Side-chain swaps in a nanobody against a response regulator

The target is a response regulator transcription factor from Pseudomonadota, possibly just one domain of it.

Target sequence: MLRILLVEDEPDIAFVASVALEDAGYHVTLASDGKEGLEMALQDQPELVLTDFMMPRLTGLEMIARLRDAGFHNPVVLATSVPEVSLPPLRPHYDAYLAKPYSIAQLLCTVGAFHVPPDVRSP

Starting nanobody, numbered sequentially along the chain: QVQLQESGGGLVQAGGSLRLSCAASGTISPDSPSGWYRQAPGKEREFVAAINSDGSTGYADSVKGRFTISRDNAKNTVYLQMNSLKPEDTAVYYCAVLEKPSWRGSSKTYWGQGTQVTVSS

Predicted starting complex, target first:
Amino acid sequence: MLRILLVEDEPDIAFVASVALEDAGYHVTLASDGKEGLEMALQDQPELVLTDFMMPRLTGLEMIARLRDAGFHNPVVLATSVPEVSLPPLRPHYDAYLAKPYSIAQLLCTVGAFHVPPDVRSP
Amino acid sequence: QVQLQESGGGLVQAGGSLRLSCAASGTISPDSPSGWYRQAPGKEREFVAAINSDGSTGYADSVKGRFTISRDNAKNTVYLQMNSLKPEDTAVYYCAVLEKPSWRGSSKTYWGQGTQVTVSS
């Protein structure tokens, strides 16, 4: 069962995404902002991180940059209403972009693209 | 273990109002969001409204402006005020809590047993 960290501060989005992912058979953990998300991802090493961009304390892109600098290499999906062309000009460190608003089908399709067997040699 | 008990459902005429209550027993993390889903016969379960511990709220588009979610932390109870009810609001309404775990657990959604709301045309 794949473990997903959901980093989301809006309650409607957190609820809808968590319920949809649980119904699809994923194990979901919720973080309410980028700082909590960073700490939980480094500590628990989820198989996928799904994060918003605009969050208190630490933005999703800042969180991703810190994760990559710390050696976290599992997939990260950035979900945001900000158009991808409008994101900061530095090379993005995320593996997929999910435009808000998204349907449950779009969410599951995007997350499901990373549904590969775990690499047993990962550190 | 969290247990959720809904009340306040019933039969109402279109244009009327109902207030649903969801009382929680047991220990809930103070950061856990609470919410409401509904399911009409032959349809999939549909998100209605959610509220965070800080009081911020979110609503499905179909209910914005008509429904209001609120909470009473002293009573450990979440409310859904439903105004301007329409026949398409007819459904079983479920209370839900998305319990955030300690550092090492997963979040878990707890569901009530549901309360029937019927809006006659």
């Amino acid at each position: 069962m794949l473990r997903i960290l959901l980093v989301e501060d809006e309650p409607d989005i957190a609820f809808v995404a968590s319920v949809a992912l649980e119904d699809a058979g994923y194990h979901v953990t919720l973080a309410s902002d980028g700082k909590e998300g960073l700490e939980m991802a480094l500590q628990d090493q989820p198989e996928l991180v799904l994060t918003d961009f605009m969050m208190p304390r630490l933005t999703g892109l800042e969180m991703i940059a810190r994760l990559r600098d710390a050696g976290f290499h599992n997939p990260v999906v950035l979900a945001t209403s900000v158009p991808e062309v409008s994101l900061p000009p530095l090379r993005p460190h995320y593996d997929a972009y999910l435009a808000k608003p998204y349907s449950i089908a779009q969410l599951l399709c995007t997350v499901g693209a990373f549904h590969v067997p775990p690499d047993v040699r990962s550190p | 273990q969290v247990q959720l008990q809904e009340s306040g459902g019933g039969l109402v005429q279109a244009g009327g109002s109902l207030r649903l209550s969801c009382a929680a027993s047991g220990t809930i993390s103070p950061d856990s969001p609470s919410g409401w889903y509904r399911q009409a016969p032959g349809k999939e379960r549909e998100f209605v409204a959610a509220i965070n511990s800080d009081g911020s709220t979110g609503y499905a588009d179909s209910v914005k402006g008509r429904f209001t979610i609120s909470r009473d932390n002293a009573k450990n109870t979440v409310y859904l005020q439903m105004n301007s009810l329409k026949p398409e609001d007819t459904a079983v309404y479920y209370c839900a809590v998305l319990e955030k775990p300690s550092w090492r657990g997963s979040s878990k959604t707890y569901w009530g047993q549901g309360t029937q709301v019927t809006v006659s045309s």

All structures here, and all judgments of whether a swap strengthens, weakens or preserves binding, come from computation rather than measurement.

1. The first round tries N52→H + Y59→S + S106→T on the starting nanobody, our initial working design. In CDR2, N52 hydrogen-bonds to the backbone of target D9 and rests against P11, while Y59 grazes target D12. In CDR3, S106 lies against target H27. The variant is predicted to be a much weaker binder and is dropped. It cannot be placed reliably on the target. A histidine ring may fit poorly where the smaller amide sat, but any of the swaps could be responsible.

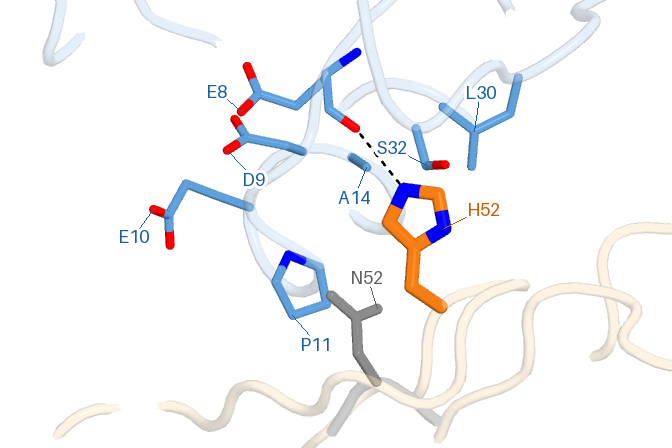
N52→H near target D9, P11 and A14, with the old side chain gray, the new one orange and target residues blue. Throughout, dashed lines are the polar contacts of just the one model drawn; the discussion ignores those that don't recur across predictions.

2. Next comes E99→N + S102→T, at CDR3 positions with no lasting target contact. The result is modelled as a tighter binder and becomes the working design. Neither new residue engages the target, so contacts do not explain the gain. Removing a negative charge may help against this acidic surface.

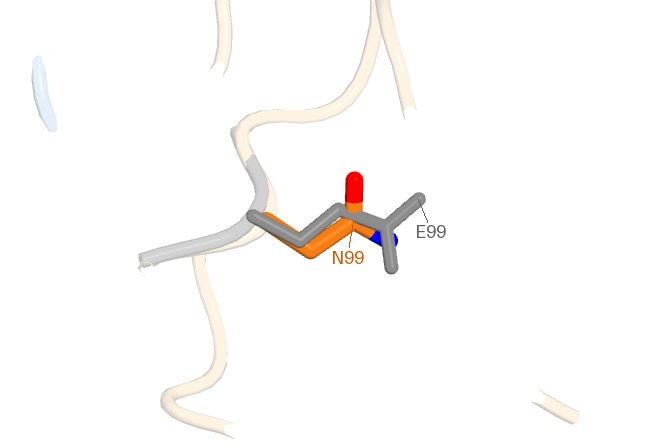
E99→N, with no target residue near enough to draw.

3. Consider P33→I + S106→E + S107→V. P33, in CDR1, sits against target F15 and L30. S106 touches and hydrogen-bonds to target H27, and S107 bonds to the backbone of target V28 and L30. The predicted interface becomes neither stronger nor weaker, so the working design stands. I33 covers target P11 and F15, E106 keeps the H27 contacts, and V107 retains the V28 backbone bond while leaning on that residue. Binder N52 loses its bond to target D9, and gains and losses may cancel.

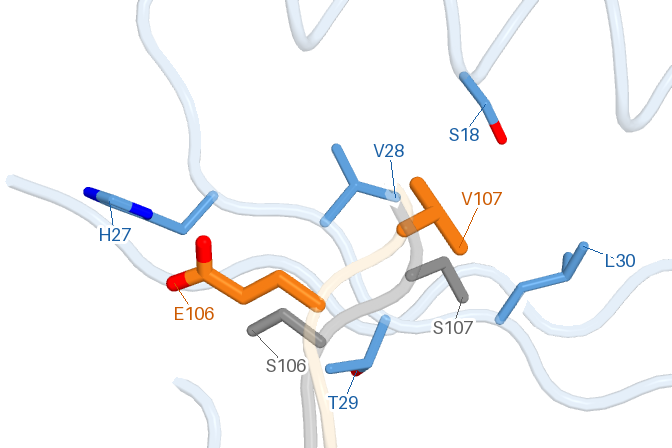
S107→V and S106→E beside target H27, V28, T29 and L30.

4. The swaps here are G58→I + T109→P. G58, in CDR2, skims target P11 and D12, and T109, in CDR3, makes both backbone and side-chain hydrogen bonds with target E22. So edited, the nanobody is expected to bind far less strongly, and we discard it. No dependable complex emerges. Proline has neither a backbone NH nor a hydroxyl to offer E22, a plausible cause, though crowding by I58 could also contribute.

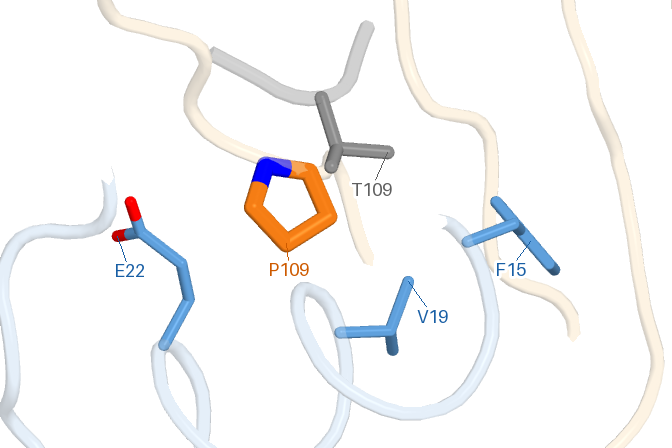
T109→P near target F15, V19 and E22.

5. The P33→I + V97→W variant changes the proline that meets target F15 and L30, along with a CDR3 valine that only brushes F15. It is computed to be neither stronger nor weaker and is not kept. I33 again covers target P11 and F15, and the bond from binder N52 to target D9 again disappears. W97 finds no lasting partner, which suggests its large ring adds little to the interface.

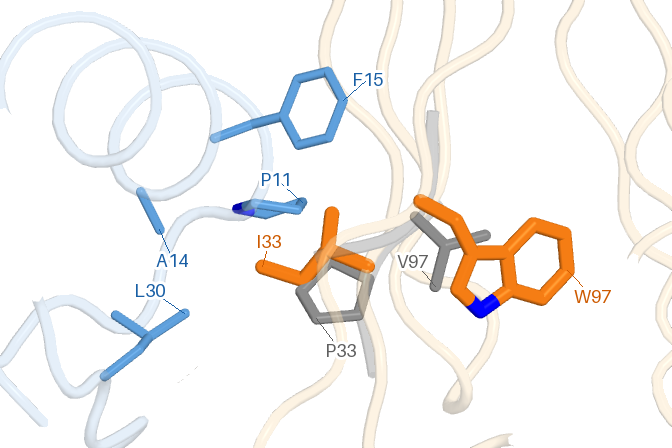
P33→I and V97→W with target P11, A14, F15 and L30.

6. Now take A50→Q + L98→F + T109→S. A50, in CDR2, nestles against target P11 and F15. L98, in CDR3, contacts target F15, S18 and L30, and T109 bonds to target E22. This variant is predicted to be a far weaker binder and is set aside. Its position on the target is uncertain. Larger side chains at 50 and 98 may crowd F15, while serine lacks the methyl group that may steady threonine.

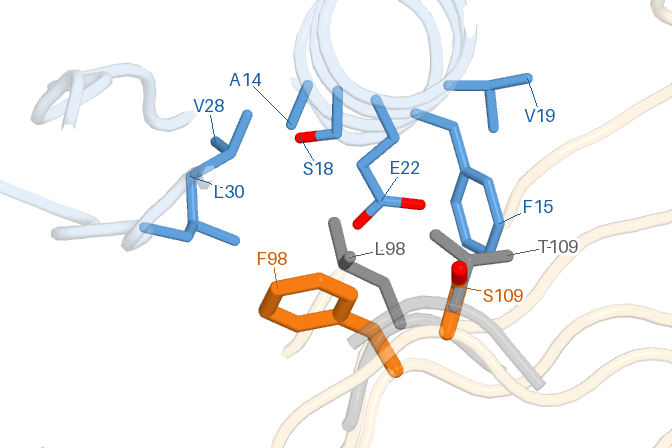
L98→F and T109→S, laid onto the earlier design's pose, near target F15, S18 and E22.

7. This round evaluates L98→V + W103→G + S106→F, all in CDR3. L98 touches target F15, S18 and L30, W103 has no lasting contact, and S106 bonds to target H27. The modelled binding is about as tight as before, and the working design stays. V98 keeps F15 and S18 but misses L30, while F106 trades the hydrogen bond for contact with target R3, H27 and V28. A smaller aliphatic residue at 98 seems tolerable, at least in this company.

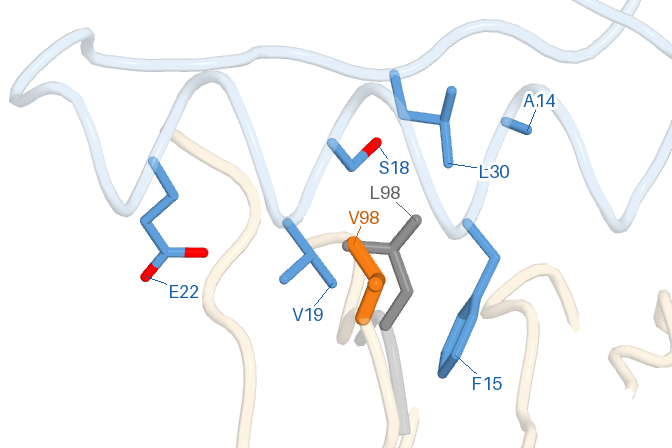
L98→V among target F15, S18 and L30.

8. We turn to P33→I + S34→M + S107→V. P33 lies on target F15 and L30, its CDR1 neighbor S34 grazes F15, and S107 bonds to the backbone of target V28 and L30. The interface is predicted to become stronger, and this is the new working design. I33 covers target P11 and F15, and V107 adds nonpolar contact with V28 while keeping that backbone bond. Binder K100 exchanges a bond to target S32 for one to the L30 backbone, and T109 reaches target V19. Better hydrophobic coverage may help, but I33 and V107 brought no net gain in round 3, and M34 hardly meets F15, so no single swap earns the credit.

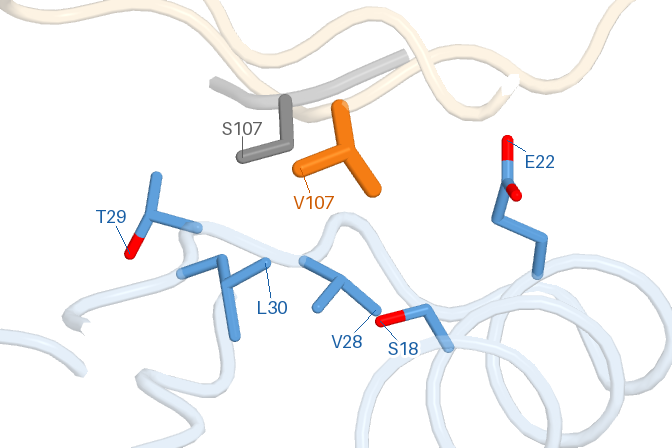
S107→V beside target V28, T29 and L30.

9. In V97→D + T109→S, the outgoing valine brushes target F15, and the threonine touches target V19 and bonds to E22. The edited nanobody is expected to bind much less strongly and is dropped. It has no trustworthy placement on the target. Aspartate may be costly near a hydrophobic patch, and serine offers V19 less nonpolar surface. Each replacement of T109 has accompanied a large predicted loss, though never as a lone swap.

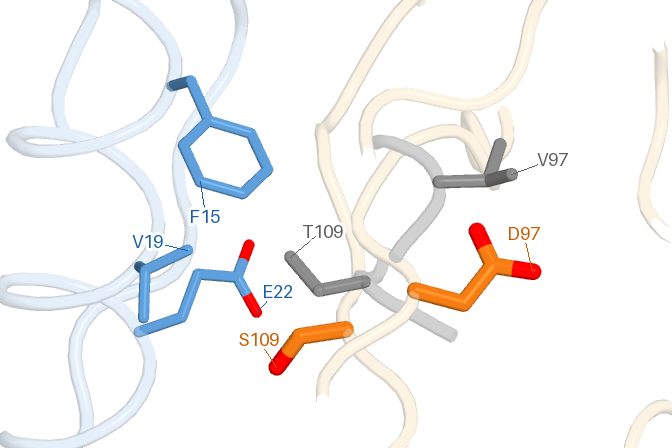
T109→S and V97→D near target F15, V19 and E22.

10. The Y59→N + R104→A + S106→L variant alters only glancing contacts: Y59 with target D12, R104 in CDR3 with target Q43 and D44, and S106 with target H27, V28 and T29. It is computed to bind about equally well and is not adopted. N59 still grazes D12, A104 makes no lasting contact, and L106 settles against H27. The old side chains probably contribute little in this design.

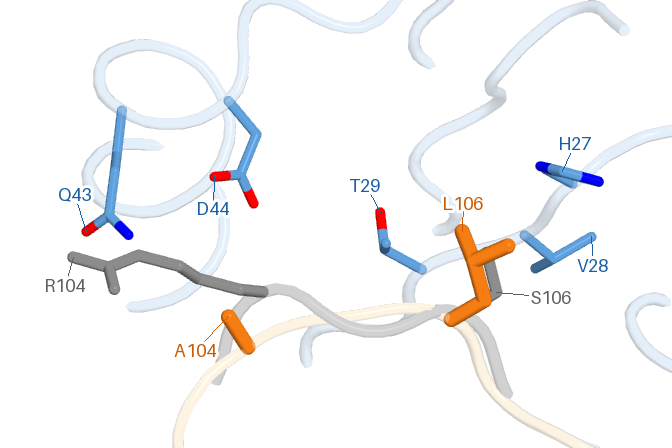
S106→L and R104→A near target H27, T29, Q43 and D44.

11. Next is T57→A + W103→P + S106→E. T57, in CDR2, skims target P11, W103 has no lasting partner, and S106 lightly touches target H27, V28 and T29. The variant is predicted to be a stronger binder and becomes the working design. E106 lies against H27 and hydrogen-bonds to it. Binder R104, though unchanged, now forms a salt bridge with target E39 and rests on M40. A57 and P103 add no contacts, but proline may shape the loop to present R104. S106→E was also part of the neutral round 3, so the benefit may depend on the combination.

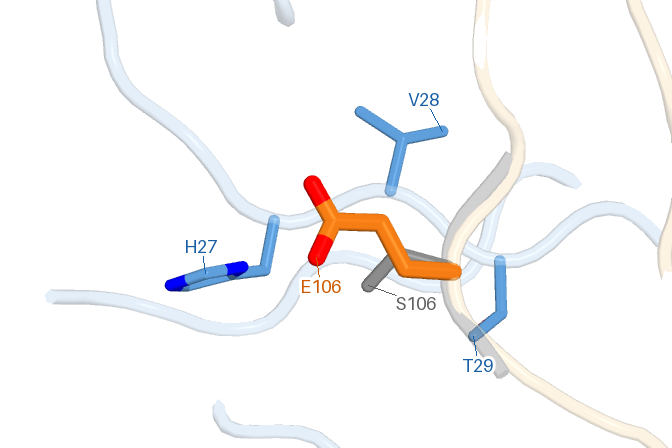
S106→E beside target H27, V28 and T29.

12. We now evaluate P30→S + S32→N + K100→R. The binder's P30 and S32, in CDR1, make no lasting contact. K100, in CDR3, touches target L30, bonds to its backbone and forms a salt bridge with target E36. The result is modelled as about equally tight, and the working design is unchanged. R100 reproduces the lysine's contacts, so either long, positive side chain seems to serve. The CDR1 replacements stay unengaged, and binder R104 loses its bridge to target E39.

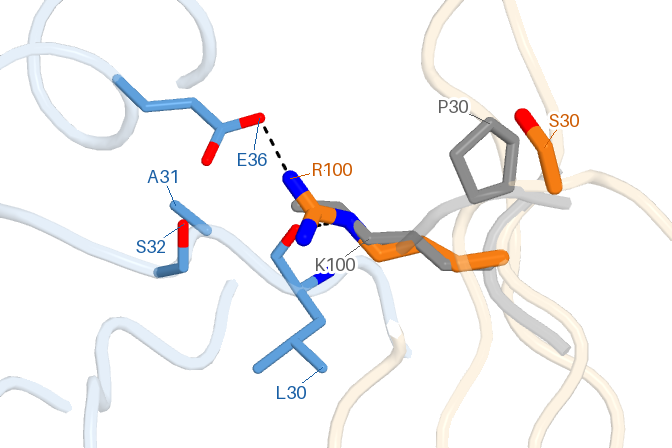
K100→R and P30→S, with target L30, A31, S32 and E36.

13. The next swaps, both in CDR3, are L98→I + G105→D. L98 rests on target F15 and S18, and G105 skims target V28 and T29. The predicted interface becomes much weaker, and the variant is discarded. I98 keeps F15 but loses S18, binder I33 leaves target P11, and R104 shifts from target E39 and M40 to Q43 and D44. Branching at 98 is an insufficient explanation, since valine was tolerated. D105 may restrict the loop or repel nearby acidic target residues.

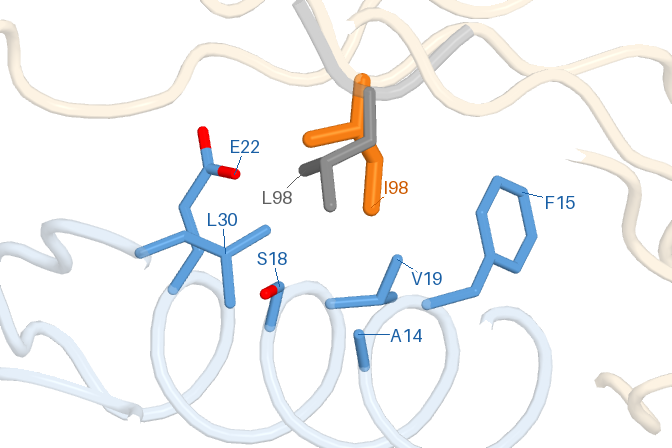
L98→I among target F15, S18 and L30.

14. With L98→M + R104→D, we replace the leucine on target F15 and S18 and the arginine that engages target E39 and M40. The nanobody is expected to bind far less strongly, so neither swap is kept. M98 preserves the leucine's contacts, but D104 only grazes target T29 and D44, and binder T109 loses target V19. Since alanine at 104 was tolerated earlier, a negative charge near the target's acidic residues is a likelier culprit than the missing bridge alone. Methionine may also play a part.

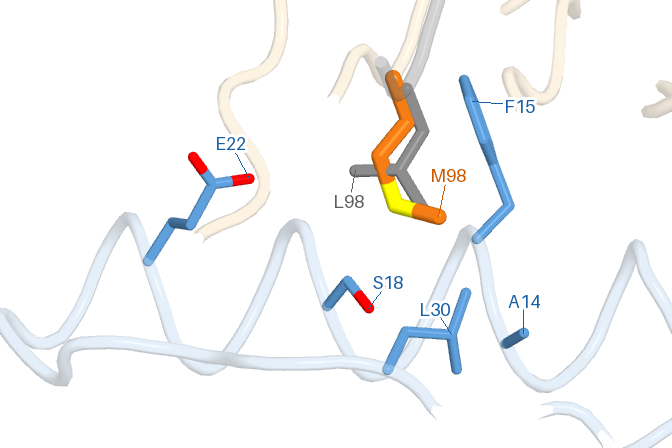
L98→M near target F15, S18 and L30.

15. The P30→S + S32→N + P101→I variant changes binder residues in CDR1 and CDR3 that have no lasting target contact. It is computed to be neither stronger nor weaker and is not carried forward. The replacements remain unengaged. Binder R104 leaves target E39 and M40 for a salt bridge with D44, and G105 gains a backbone bond with target L30. The arginine seems able to use either acidic partner.

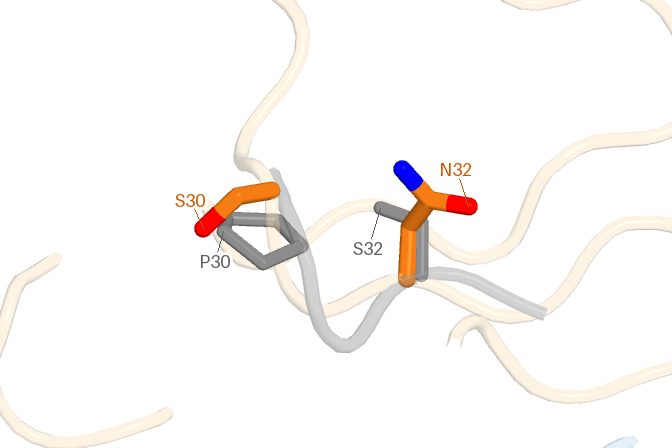
The binder swaps P30→S and S32→N, with no target residue near enough to draw.

16. Take D54→G + K100→R. D54, in CDR2, has no lasting contact, while K100 engages target L30 and E36. The variant is predicted to be an about equally effective binder, and the working design stands. G54 finds no partner. R100 keeps the E36 salt bridge and the L30 backbone bond but no longer lies against L30, suggesting that the polar contacts matter more here.

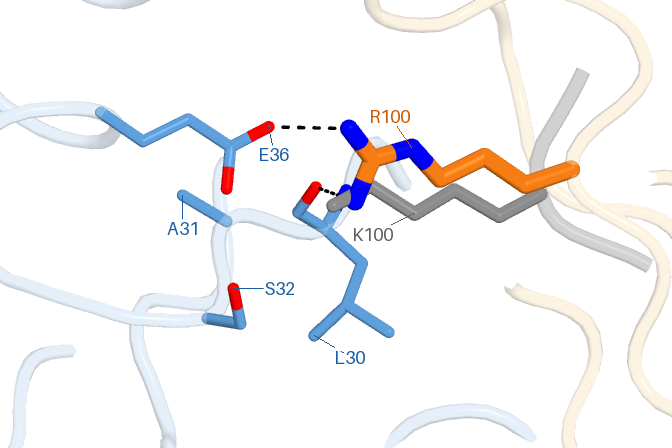
K100→R beside target L30 and E36.

The best design overall comes from round 11 and is predicted to bind far better than the start, with a confidently modelled interface. It carries P33→I + S34→M + T57→A + E99→N + S102→T + W103→P + S106→E + S107→V.

Final sequence: QVQLQESGGGLVQAGGSLRLSCAASGTISPDSIMGWYRQAPGKEREFVAAINSDGSAGYADSVKGRFTISRDNAKNTVYLQMNSLKPEDTAVYYCAVLNKPTPRGEVKTYWGQGTQVTVSS

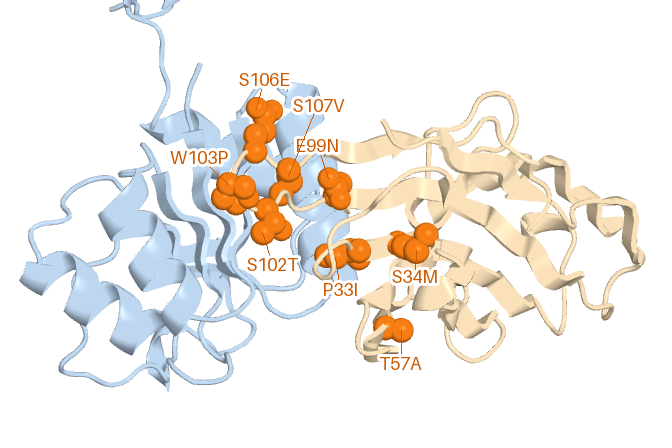
The final complex, with the target pale blue, the binder pale orange and side chains that differ from the start as orange spheres.

The predictions favor a largely nonpolar face over the target's helical P11, F15 and V19. Binder I33, A50, A96 and L98 surround F15 with small or aliphatic side chains, joined by framework Y37. N52 touches target P11, while framework F47 and W111 cover target V16 and V19 respectively. Along the target's strand, the favored arrangement has V107 making backbone and nonpolar contact with V28, and E106 bonding to H27, although 106 accepts varied side chains.

For the target's acidic residues, the models favor lysine or arginine at binder 100 for E36, arginine at 104 for E39 or D44, framework R45 for D23, and threonine at 109 for E22. They argue against aspartate at 97, 104 or 105, bulkier residues at 50, 52, 58 or 98, and replacing T109 or putting isoleucine or methionine at 98. These cautions all come from combined swaps, so each marks a suspect rather than an isolated cause.